# Side-chain chemistry at a nanobody interface with a Marinobacter DUF2384 protein

The site on the DUF2384 domain-containing protein from Marinobacter posed a problem of mixed chemistry. Its largely helical surface placed hydrophobic side chains beside small, acidic and basic residues, so a binder had to cover nonpolar atoms while accommodating the charges around them. The binder was a nanobody (VHH). All structures and effects on binding described here were computational predictions, not measurements.

Target sequence: MSNEKPEHSDPGAIQGHIALKGFFGICSEWDCSEEEIRLLLGGVSKRTLDDYLKLPHLMLSPEMLERISYILGIYKSLRAMYPNDERASRRMRLSTSEPPFSGLSAIEFMTSGSIQHLKQTRRYFESKKVSA

Starting nanobody sequence: QVQLQESGGGLVQAGGSLRLSCTASGRTDLLQYMGWFRQAPGKDREFVAAIFLFRGTTDNAGSVKGRFTISRDNAKNTVYLQMNSLKPEDTAVYYCAAAYLRRSTKAEGYDYWGQGTQVTVSS

Modelled complex:
């Protein structure tokens, strides 16, 4: 991954920047801790997280982009379900008995496993958006 | 790095209005929060208002609710504090603050600070 500021014509750096902007906005809205954010990104180091926050034009791996895409999709479903931001944020921390959470909150589930836990969470909220 | 520059402070009579501006420069596009704190002589810094740049939602201290309004112009990387119905107890140095991730009414939650601008409200 290049740490240099690429020109605007580099689509990989532009895609990474757009993804991180959305991701960090969502994490801020969900009141995520630094540890939770690092876990959502696959357990990245504090230094890597600092780089993502402070270097606006980084290229992200396909896996990282996929992780972020699941978070963006979850957020989109929550926005459709809840007009109030506080309600949506509380829902992410509410212990949920239904699979796949089985007693965990969505945040707990997503931070305790692999990228598949993000995918499963996205699928869950997508289905709930339709039912709501 | 992020630099914050306040402007718009000054002397105003009670009941008057001022508009403060804070312009962010540097690596600003991932900042999520900007806000205002104030410090009167002999007192600790006090939260005044903040705006969540991602959604545009705002939070105001109770002491200024209804009188002060925070707003933003994302194209200029600038936030504003419109201060109406000013009182002598609003006299303070007003500081702009910014954060990447934190939602806070406490100074410790902010990563960057401006140099401050003086607001003096005469009776």
């Amino acid at each position: 991954m290049s740490n240099e500021k690429p020109e605007h014509s580099d689509p990989g750096a532009i895609q990474g920047h757009i993804a991180l902007k959305g991701f960090f906005g969502i994490c801020s809205e969900w009141d995520c801790s630094e540890e939770e954010i690092r876990l959502l990104l696959g357990g990245v180091s504090k230094r890597t997280l600092d780089d993502y926050l402070k270097l606006p034009h980084l290229m992200l791996s396909p896996e990282m982009l996929e992780r972020i895409s699941y978070i963006l999709g979850i957020y989109k479903s929550l926005r459709a379900m809840y007009p109030n931001d506080e309600r949506a944020s509380r829902r992410m921390r509410l212990s949920t008995s239904e699979p796949p959470f089985s007693g965990l909150s969505a945040i707990e589930f997503m931070t305790s496993g692999s990228i598949q836990h993000l995918k499963q969470t996205r699928r869950y909220f997508e289905s709930k958006k339709v039912s709501a | 790095q992020v630099q914050l520059q306040e402007s718009g402070g000054g002397l105003v009579q009670a009941g008057g209005s001022l508009r403060l501006s804070c312009t962010a420069s540097g690596r600003t596009d991932l900042l999520q929060y900007m806000g205002w704190f104030r410090q009167a002589p002999g007192k600790d810094r006090e939260f005044v208002a903040a705006i969540f740049l991602f959604r545009g939602t705002t939070d105001n201290a109770g002491s200024v609710k209804g009188r002060f309004t925070i707003s933003r112009d994302n194209a200029k990387n600038t936030v504003y504090l419109q201060m109406n119905s000013l009182k002598p107890e609003d006299t303070a140095v007003y500081y702009c603050a910014a954060a990447y991730l934190r939602r806070s009414t406490k100074a410790e939650g902010y990563d960057y600070w401006g140099q401050g601008t003086q607001v003096t409200v005469s009776s």

Residues were numbered sequentially along each chain, not by an antibody scheme. Each variant was made from and compared with the reference, the best design up to that point.

## CDR3 and the aromatic residues of CDR2

The substitution L101V shortened a CDR3 leucine that lay against target Phe24, Ile37 and Leu53 and made a backbone hydrogen bond to target Ser28. With valine in place, the binder was predicted to bind worse. No reliable binding geometry emerged, but the shorter side chain may have failed to span this hydrophobic patch.

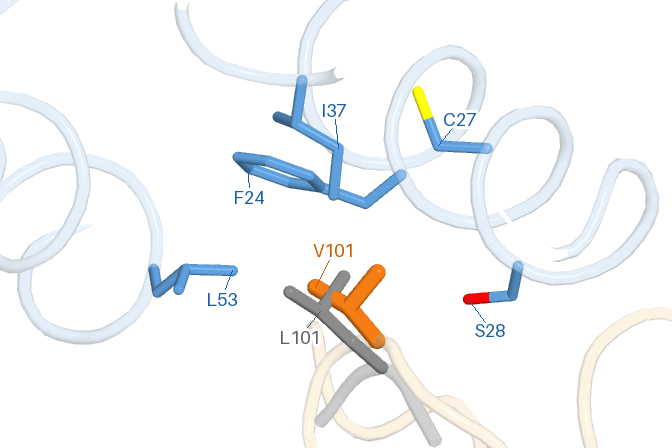
L101V is shown near target Phe24, Ser28, Ile37 and Leu53, with the old side chain gray, the new one orange and target residues blue. The close-ups each come from a single predicted structure, whose polar contacts are dashed; a bond that most other predictions lack is treated as absent in the text.

L101N replaced the same leucine, on the same patch, with an amide of similar size. Predicted affinity diminished relative to the reference. The new contacts were uncertain, although a polar amide would be expected to suit these nonpolar neighbors poorly.

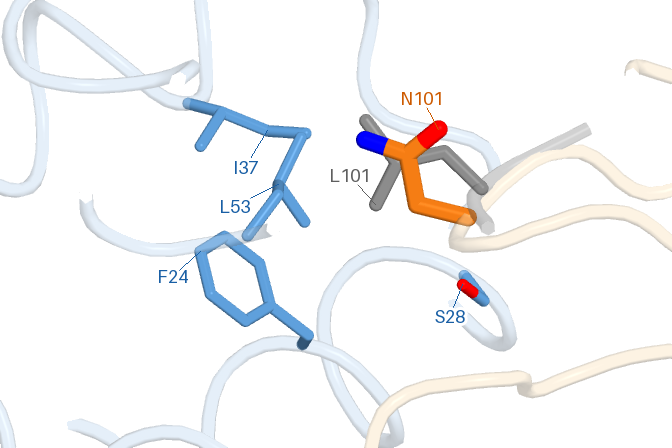
L101N is shown with target Phe24, Ser28, Ile37 and Leu53.

In CDR2, F54W enlarged a ring that rested on target Gly25, Ile26 and Tyr75. The binder's modelled grip loosened, and it could not be placed with confidence. Glycine lets a ring approach a helix closely, and that fit may have left little room for an indole.

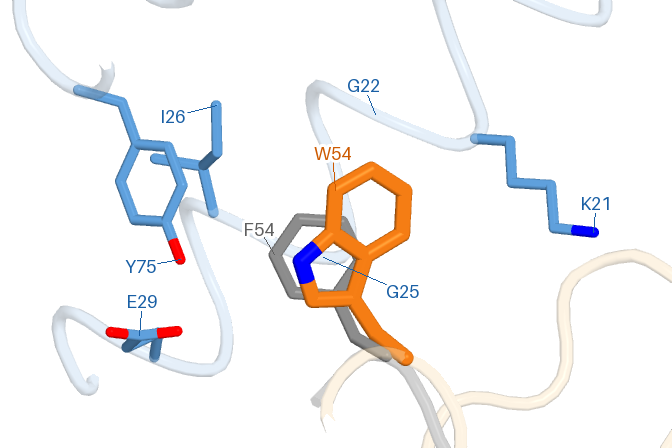
F54W is shown with target Gly25, Ile26 and Tyr75.

Y100I exchanged the CDR3 tyrosine that contacted target Leu53 and Lys54 for a branched aliphatic residue. This variant was expected to bind less well. Its pose was unresolved, but the broad ring may have covered the leucine and the lysine's hydrocarbon stem better than isoleucine could.

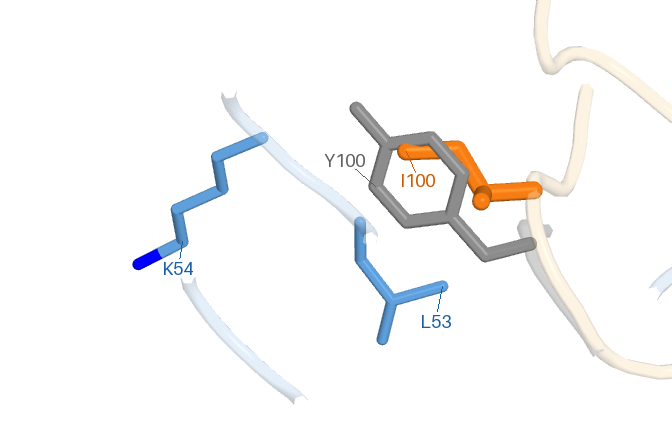
Y100I is shown with target Leu53 and Lys54.

F52H put a smaller, more polar ring where the CDR2 phenylalanine met target Ser28 and Glu29. Predicted affinity fell sharply. No dependable complex was obtained; histidine possibly gave up packing without reaching a polar partner in return.

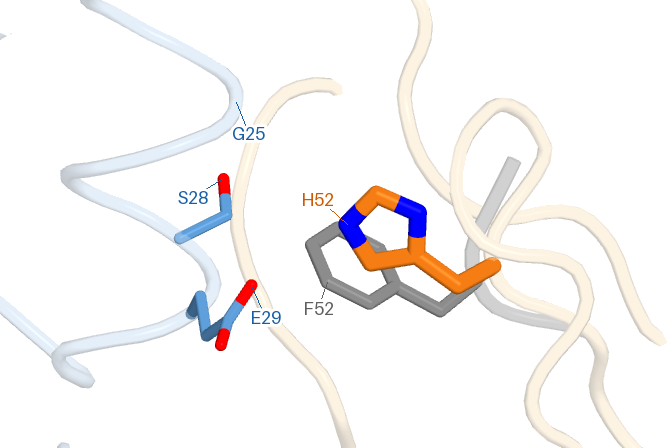
F52H, laid onto the earlier design's pose, is shown with target Gly25, Ser28 and Glu29.

## CDR1 and the interface rim

Y33R placed a positive charge at a CDR1 position whose tyrosine only grazed target Ser28. The computed hold on the target weakened. Arginine found no lasting partner, and other contacts disappeared: binder Leu30 with target Phe24, binder Arg55 packing with target Arg79, and the backbone hydrogen bond from binder Leu101 to target Ser28. The tyrosine may therefore have supported the surrounding loops.

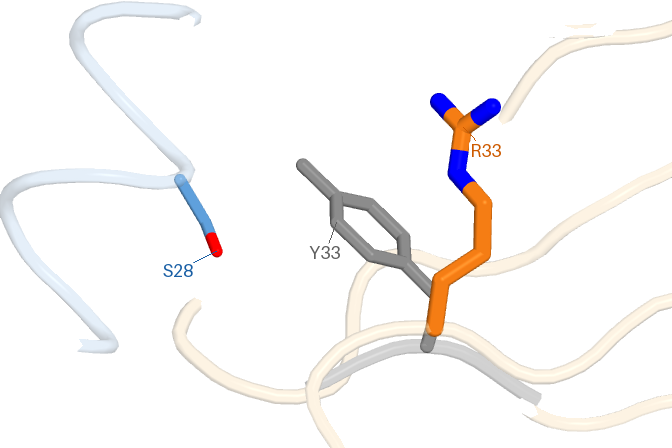
Y33R is shown with target Ser28.

Y112F removed the hydroxyl from a CDR3 tyrosine in marginal contact with target Lys54. The binder was predicted to bind about as well as before, and the reference stood. Phenylalanine made no persistent target contact. Binder Arg27 gained packing with target Pro56, while binder Arg55 and Tyr100 lost packing with target Arg79 and Lys54, respectively. The hydroxyl appeared dispensable.

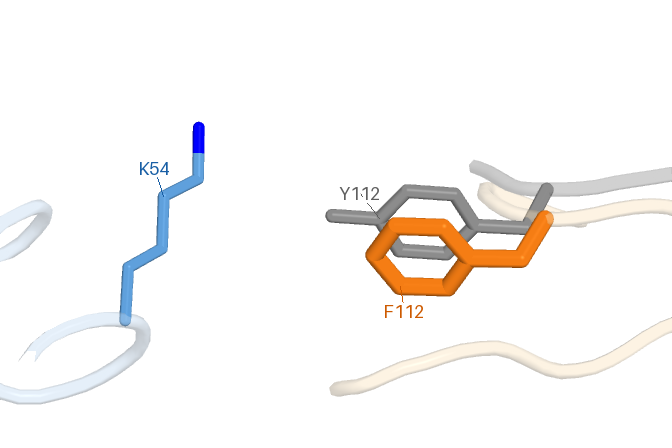
Y112F is shown with target Lys54.

Q32A cut the CDR1 glutamine lying against target Ser28 back to a methyl group. Computed affinity dropped far below that of the reference. With no trustworthy pose the cause remained uncertain, although alanine may have left a gap against the helix.

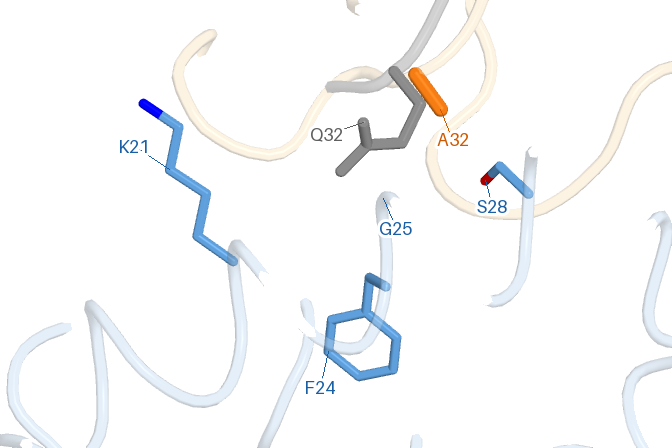
Q32A is shown with target Phe24, Gly25 and Ser28.

T28S removed a methyl group from a CDR1 threonine that had no stable contact with the target. The modelled grip tightened, and this variant became the reference. Serine did not engage the target either, so the contacts did not explain the gain; an effect on loop conformation was one possibility.

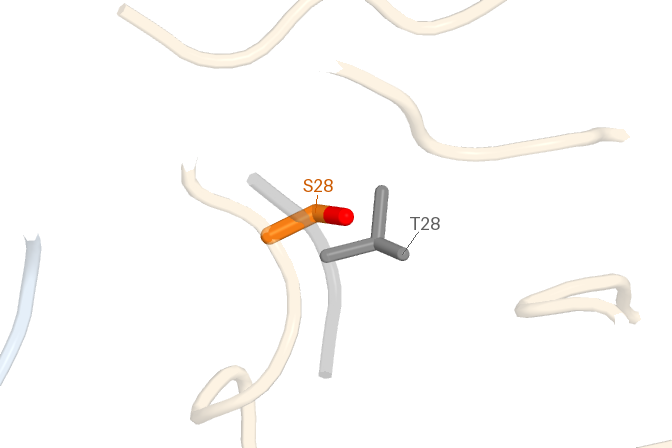
T28S is shown with no target residue close enough to be drawn.

R27K kept the charge of a CDR1 arginine that, in the new reference, leaned on target Lys54. With lysine in place, predicted binding was about the same, and the substitution was not adopted. Lysine touched target Pro56 instead, apparently trading one peripheral contact for another.

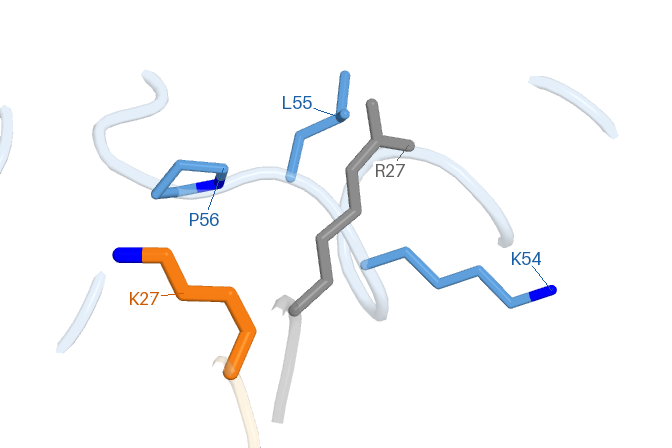
R27K is shown with target Lys54, Leu55 and Pro56.

## CDR1 and CDR2 along the helical face

R55Y replaced a CDR2 arginine that packed against target Glu29 and formed a salt bridge with it, while lying near the like charge of target Arg79. Predicted affinity was greatly diminished, and the binder's position was poorly defined. Losing the ion pair probably outweighed any relief from repulsion.

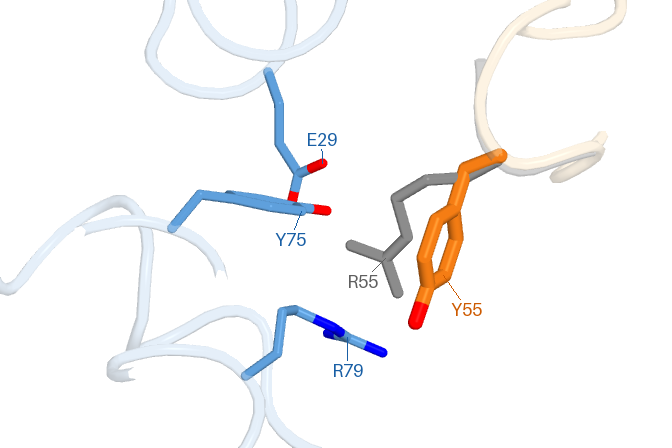
R55Y, laid onto the earlier design's pose, is shown with target Glu29, Tyr75 and Arg79.

Q32N shortened the CDR1 glutamine, which by then contacted target Phe24 and Ser28. The modelled grip stayed much as it was, and the reference kept glutamine. Asparagine still reached target Ser28 but not Phe24. Set beside the alanine result, this suggested that either amide supplied bulk or polarity that a methyl group lacked.

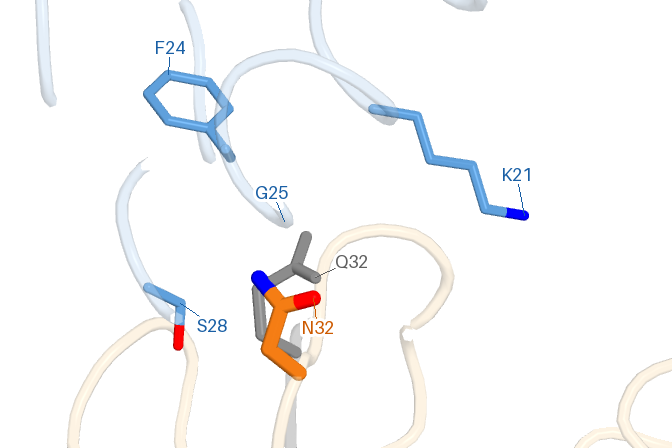
Q32N is shown with target Phe24, Gly25 and Ser28.

L30H introduced an imidazole where the CDR1 leucine sat among target His17, Leu20, Lys21, Phe24 and Leu53. With histidine there, the binder was predicted to bind better, and L30H joined T28S in the reference. Histidine kept these neighbors except target His17, which also lost its hydrogen bond with binder Asp29. A flat, partly polar ring may have suited this mixed surface, although no new contact accounted for the gain.

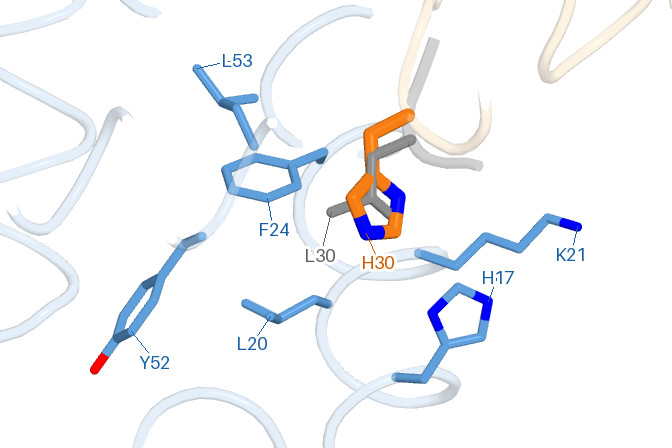
L30H is shown with target His17, Leu20, Lys21, Phe24 and Leu53.

F54Y added a hydroxyl to the CDR2 ring lying over target Gly25, Ile26 and Tyr75. Computed affinity declined steeply, and no convincing arrangement of the complex was found. Together with the tryptophan result, this suggested a snug site that tolerated little added size or polarity.

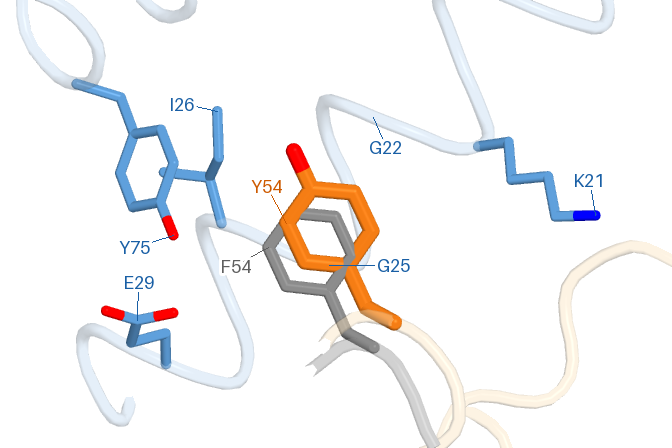
F54Y is shown with target Gly22, Gly25, Ile26 and Tyr75.

F52K replaced the CDR2 ring against target Ser28 and Glu29 with a flexible, positively charged side chain. The predicted grip tightened, and the substitution was carried forward. Lysine packed against target Ser28, hydrogen-bonded to its backbone and formed a salt bridge with target Asp31. Its reach and charge plausibly provided what the shorter, mostly neutral histidine could not.

Other contacts shifted as well. Binder His30 exchanged packing with target Leu20 for His17 and gained hydrogen bonds to the backbones of target Tyr52 and Leu53. Binder Arg55 lost its salt bridge with target Glu29, and binder Leu101 lost contact with target Phe24.

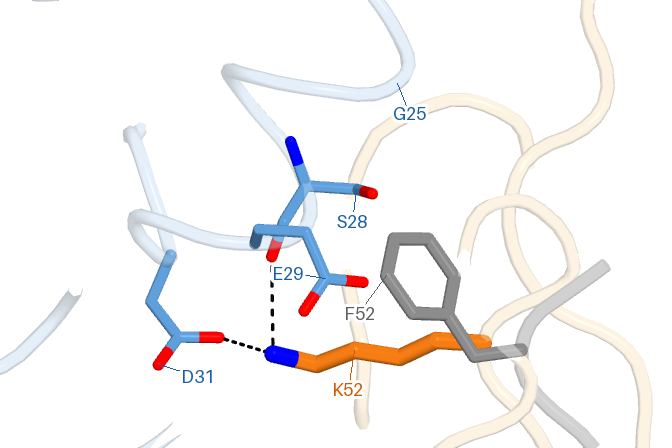
F52K is shown with target Ser28, Glu29 and Asp31.

D29F exchanged the CDR1 aspartate beside target His17 for an aromatic residue. The binder was expected to bind about equally well, and aspartate was retained. Phenylalanine also lay against target His17, while binder His30 regained target Leu20 and lost its hydrogen bonds to the target backbone. A negative charge thus seemed unnecessary at binder position 29.

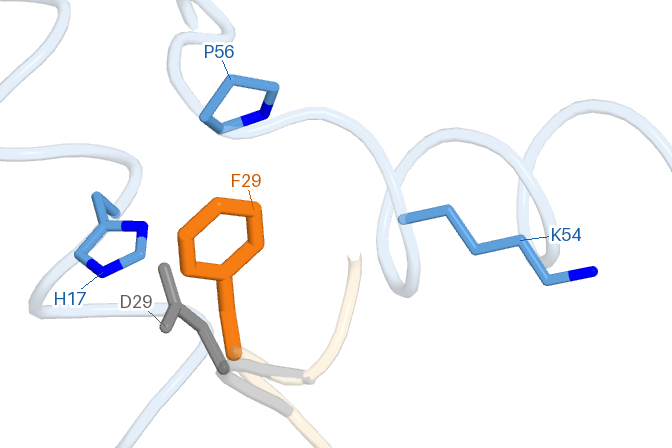
D29F is shown with target His17, Lys54 and Pro56.

## CDR3 at the hydrophobic patch

L101I and T105V were introduced together in CDR3. Binder Leu101 then contacted target Glu34 and Leu53, whereas binder Thr105 had no consistent target partner. Predicted affinity improved over the reference, and both substitutions were kept. Isoleucine maintained the leucine's contacts and added target Ile37, while valine made no lasting contact. Binder His30 gained target Leu20 but lost its hydrogen bonds to the backbones of target Tyr52 and Leu53, and binder Arg103 lost a salt bridge with target Asp31. Unlike valine or asparagine at position 101, isoleucine preserved both size and hydrophobicity and may have fitted the patch better, but neither substitution could be credited alone.

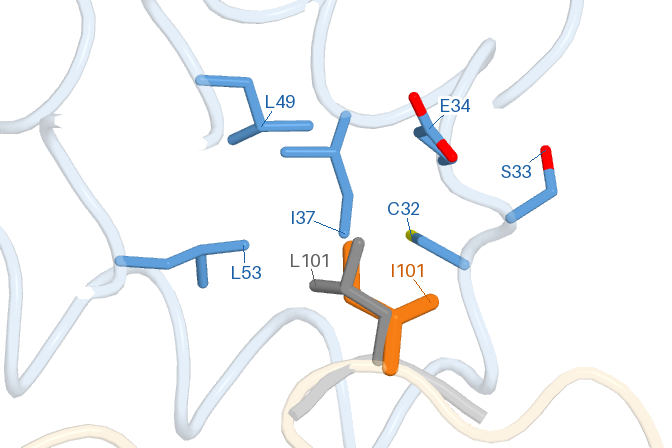
L101I is shown with target Glu34, Ile37, Leu49 and Leu53.

## The interface as a whole

The best design carried T28S, L30H, F52K, L101I and T105V. It was predicted to bind far better than the starting nanobody, and its interface was modelled with confidence.

Final nanobody sequence: QVQLQESGGGLVQAGGSLRLSCTASGRSDHLQYMGWFRQAPGKDREFVAAIKLFRGTTDNAGSVKGRFTISRDNAKNTVYLQMNSLKPEDTAVYYCAAAYIRRSVKAEGYDYWGQGTQVTVSS

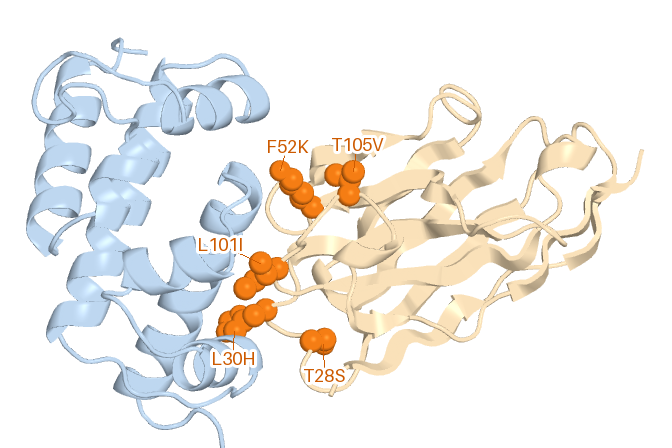
The final complex is shown with the target pale blue, the binder pale orange and the side chains that differ from the start as orange spheres.

The predictions favored a binder that combined closely fitted packing with long cationic side chains directed at the target's acidic residues. In CDR2, this meant phenylalanine at position 54 over target Gly25, Ile26 and Tyr75, lysine at 52 reaching target Asp31 and the Ser28 backbone, and arginine at 55, which in the final model engaged target Glu29, Tyr75 and Asp85. In CDR1, they favored histidine at 30 against the surface around target Phe24, with an amide at 32 and tyrosine at 33 beside target Ser28. Serine was preferred at binder position 28 without a direct contact. In CDR3, they favored tyrosine at 100 over target Leu53 and Lys54, and a leucine-sized hydrophobic residue at 101 against target Ile37 and Leu53.

Binder positions 27, 29 and 112 tolerated the substitutions tried. The predictions argued against enlarging or hydroxylating the ring at 54, shrinking position 101 or making it polar, truncating 32 to alanine, and placing arginine at 33, histidine at 52, tyrosine at 55 or isoleucine at 100.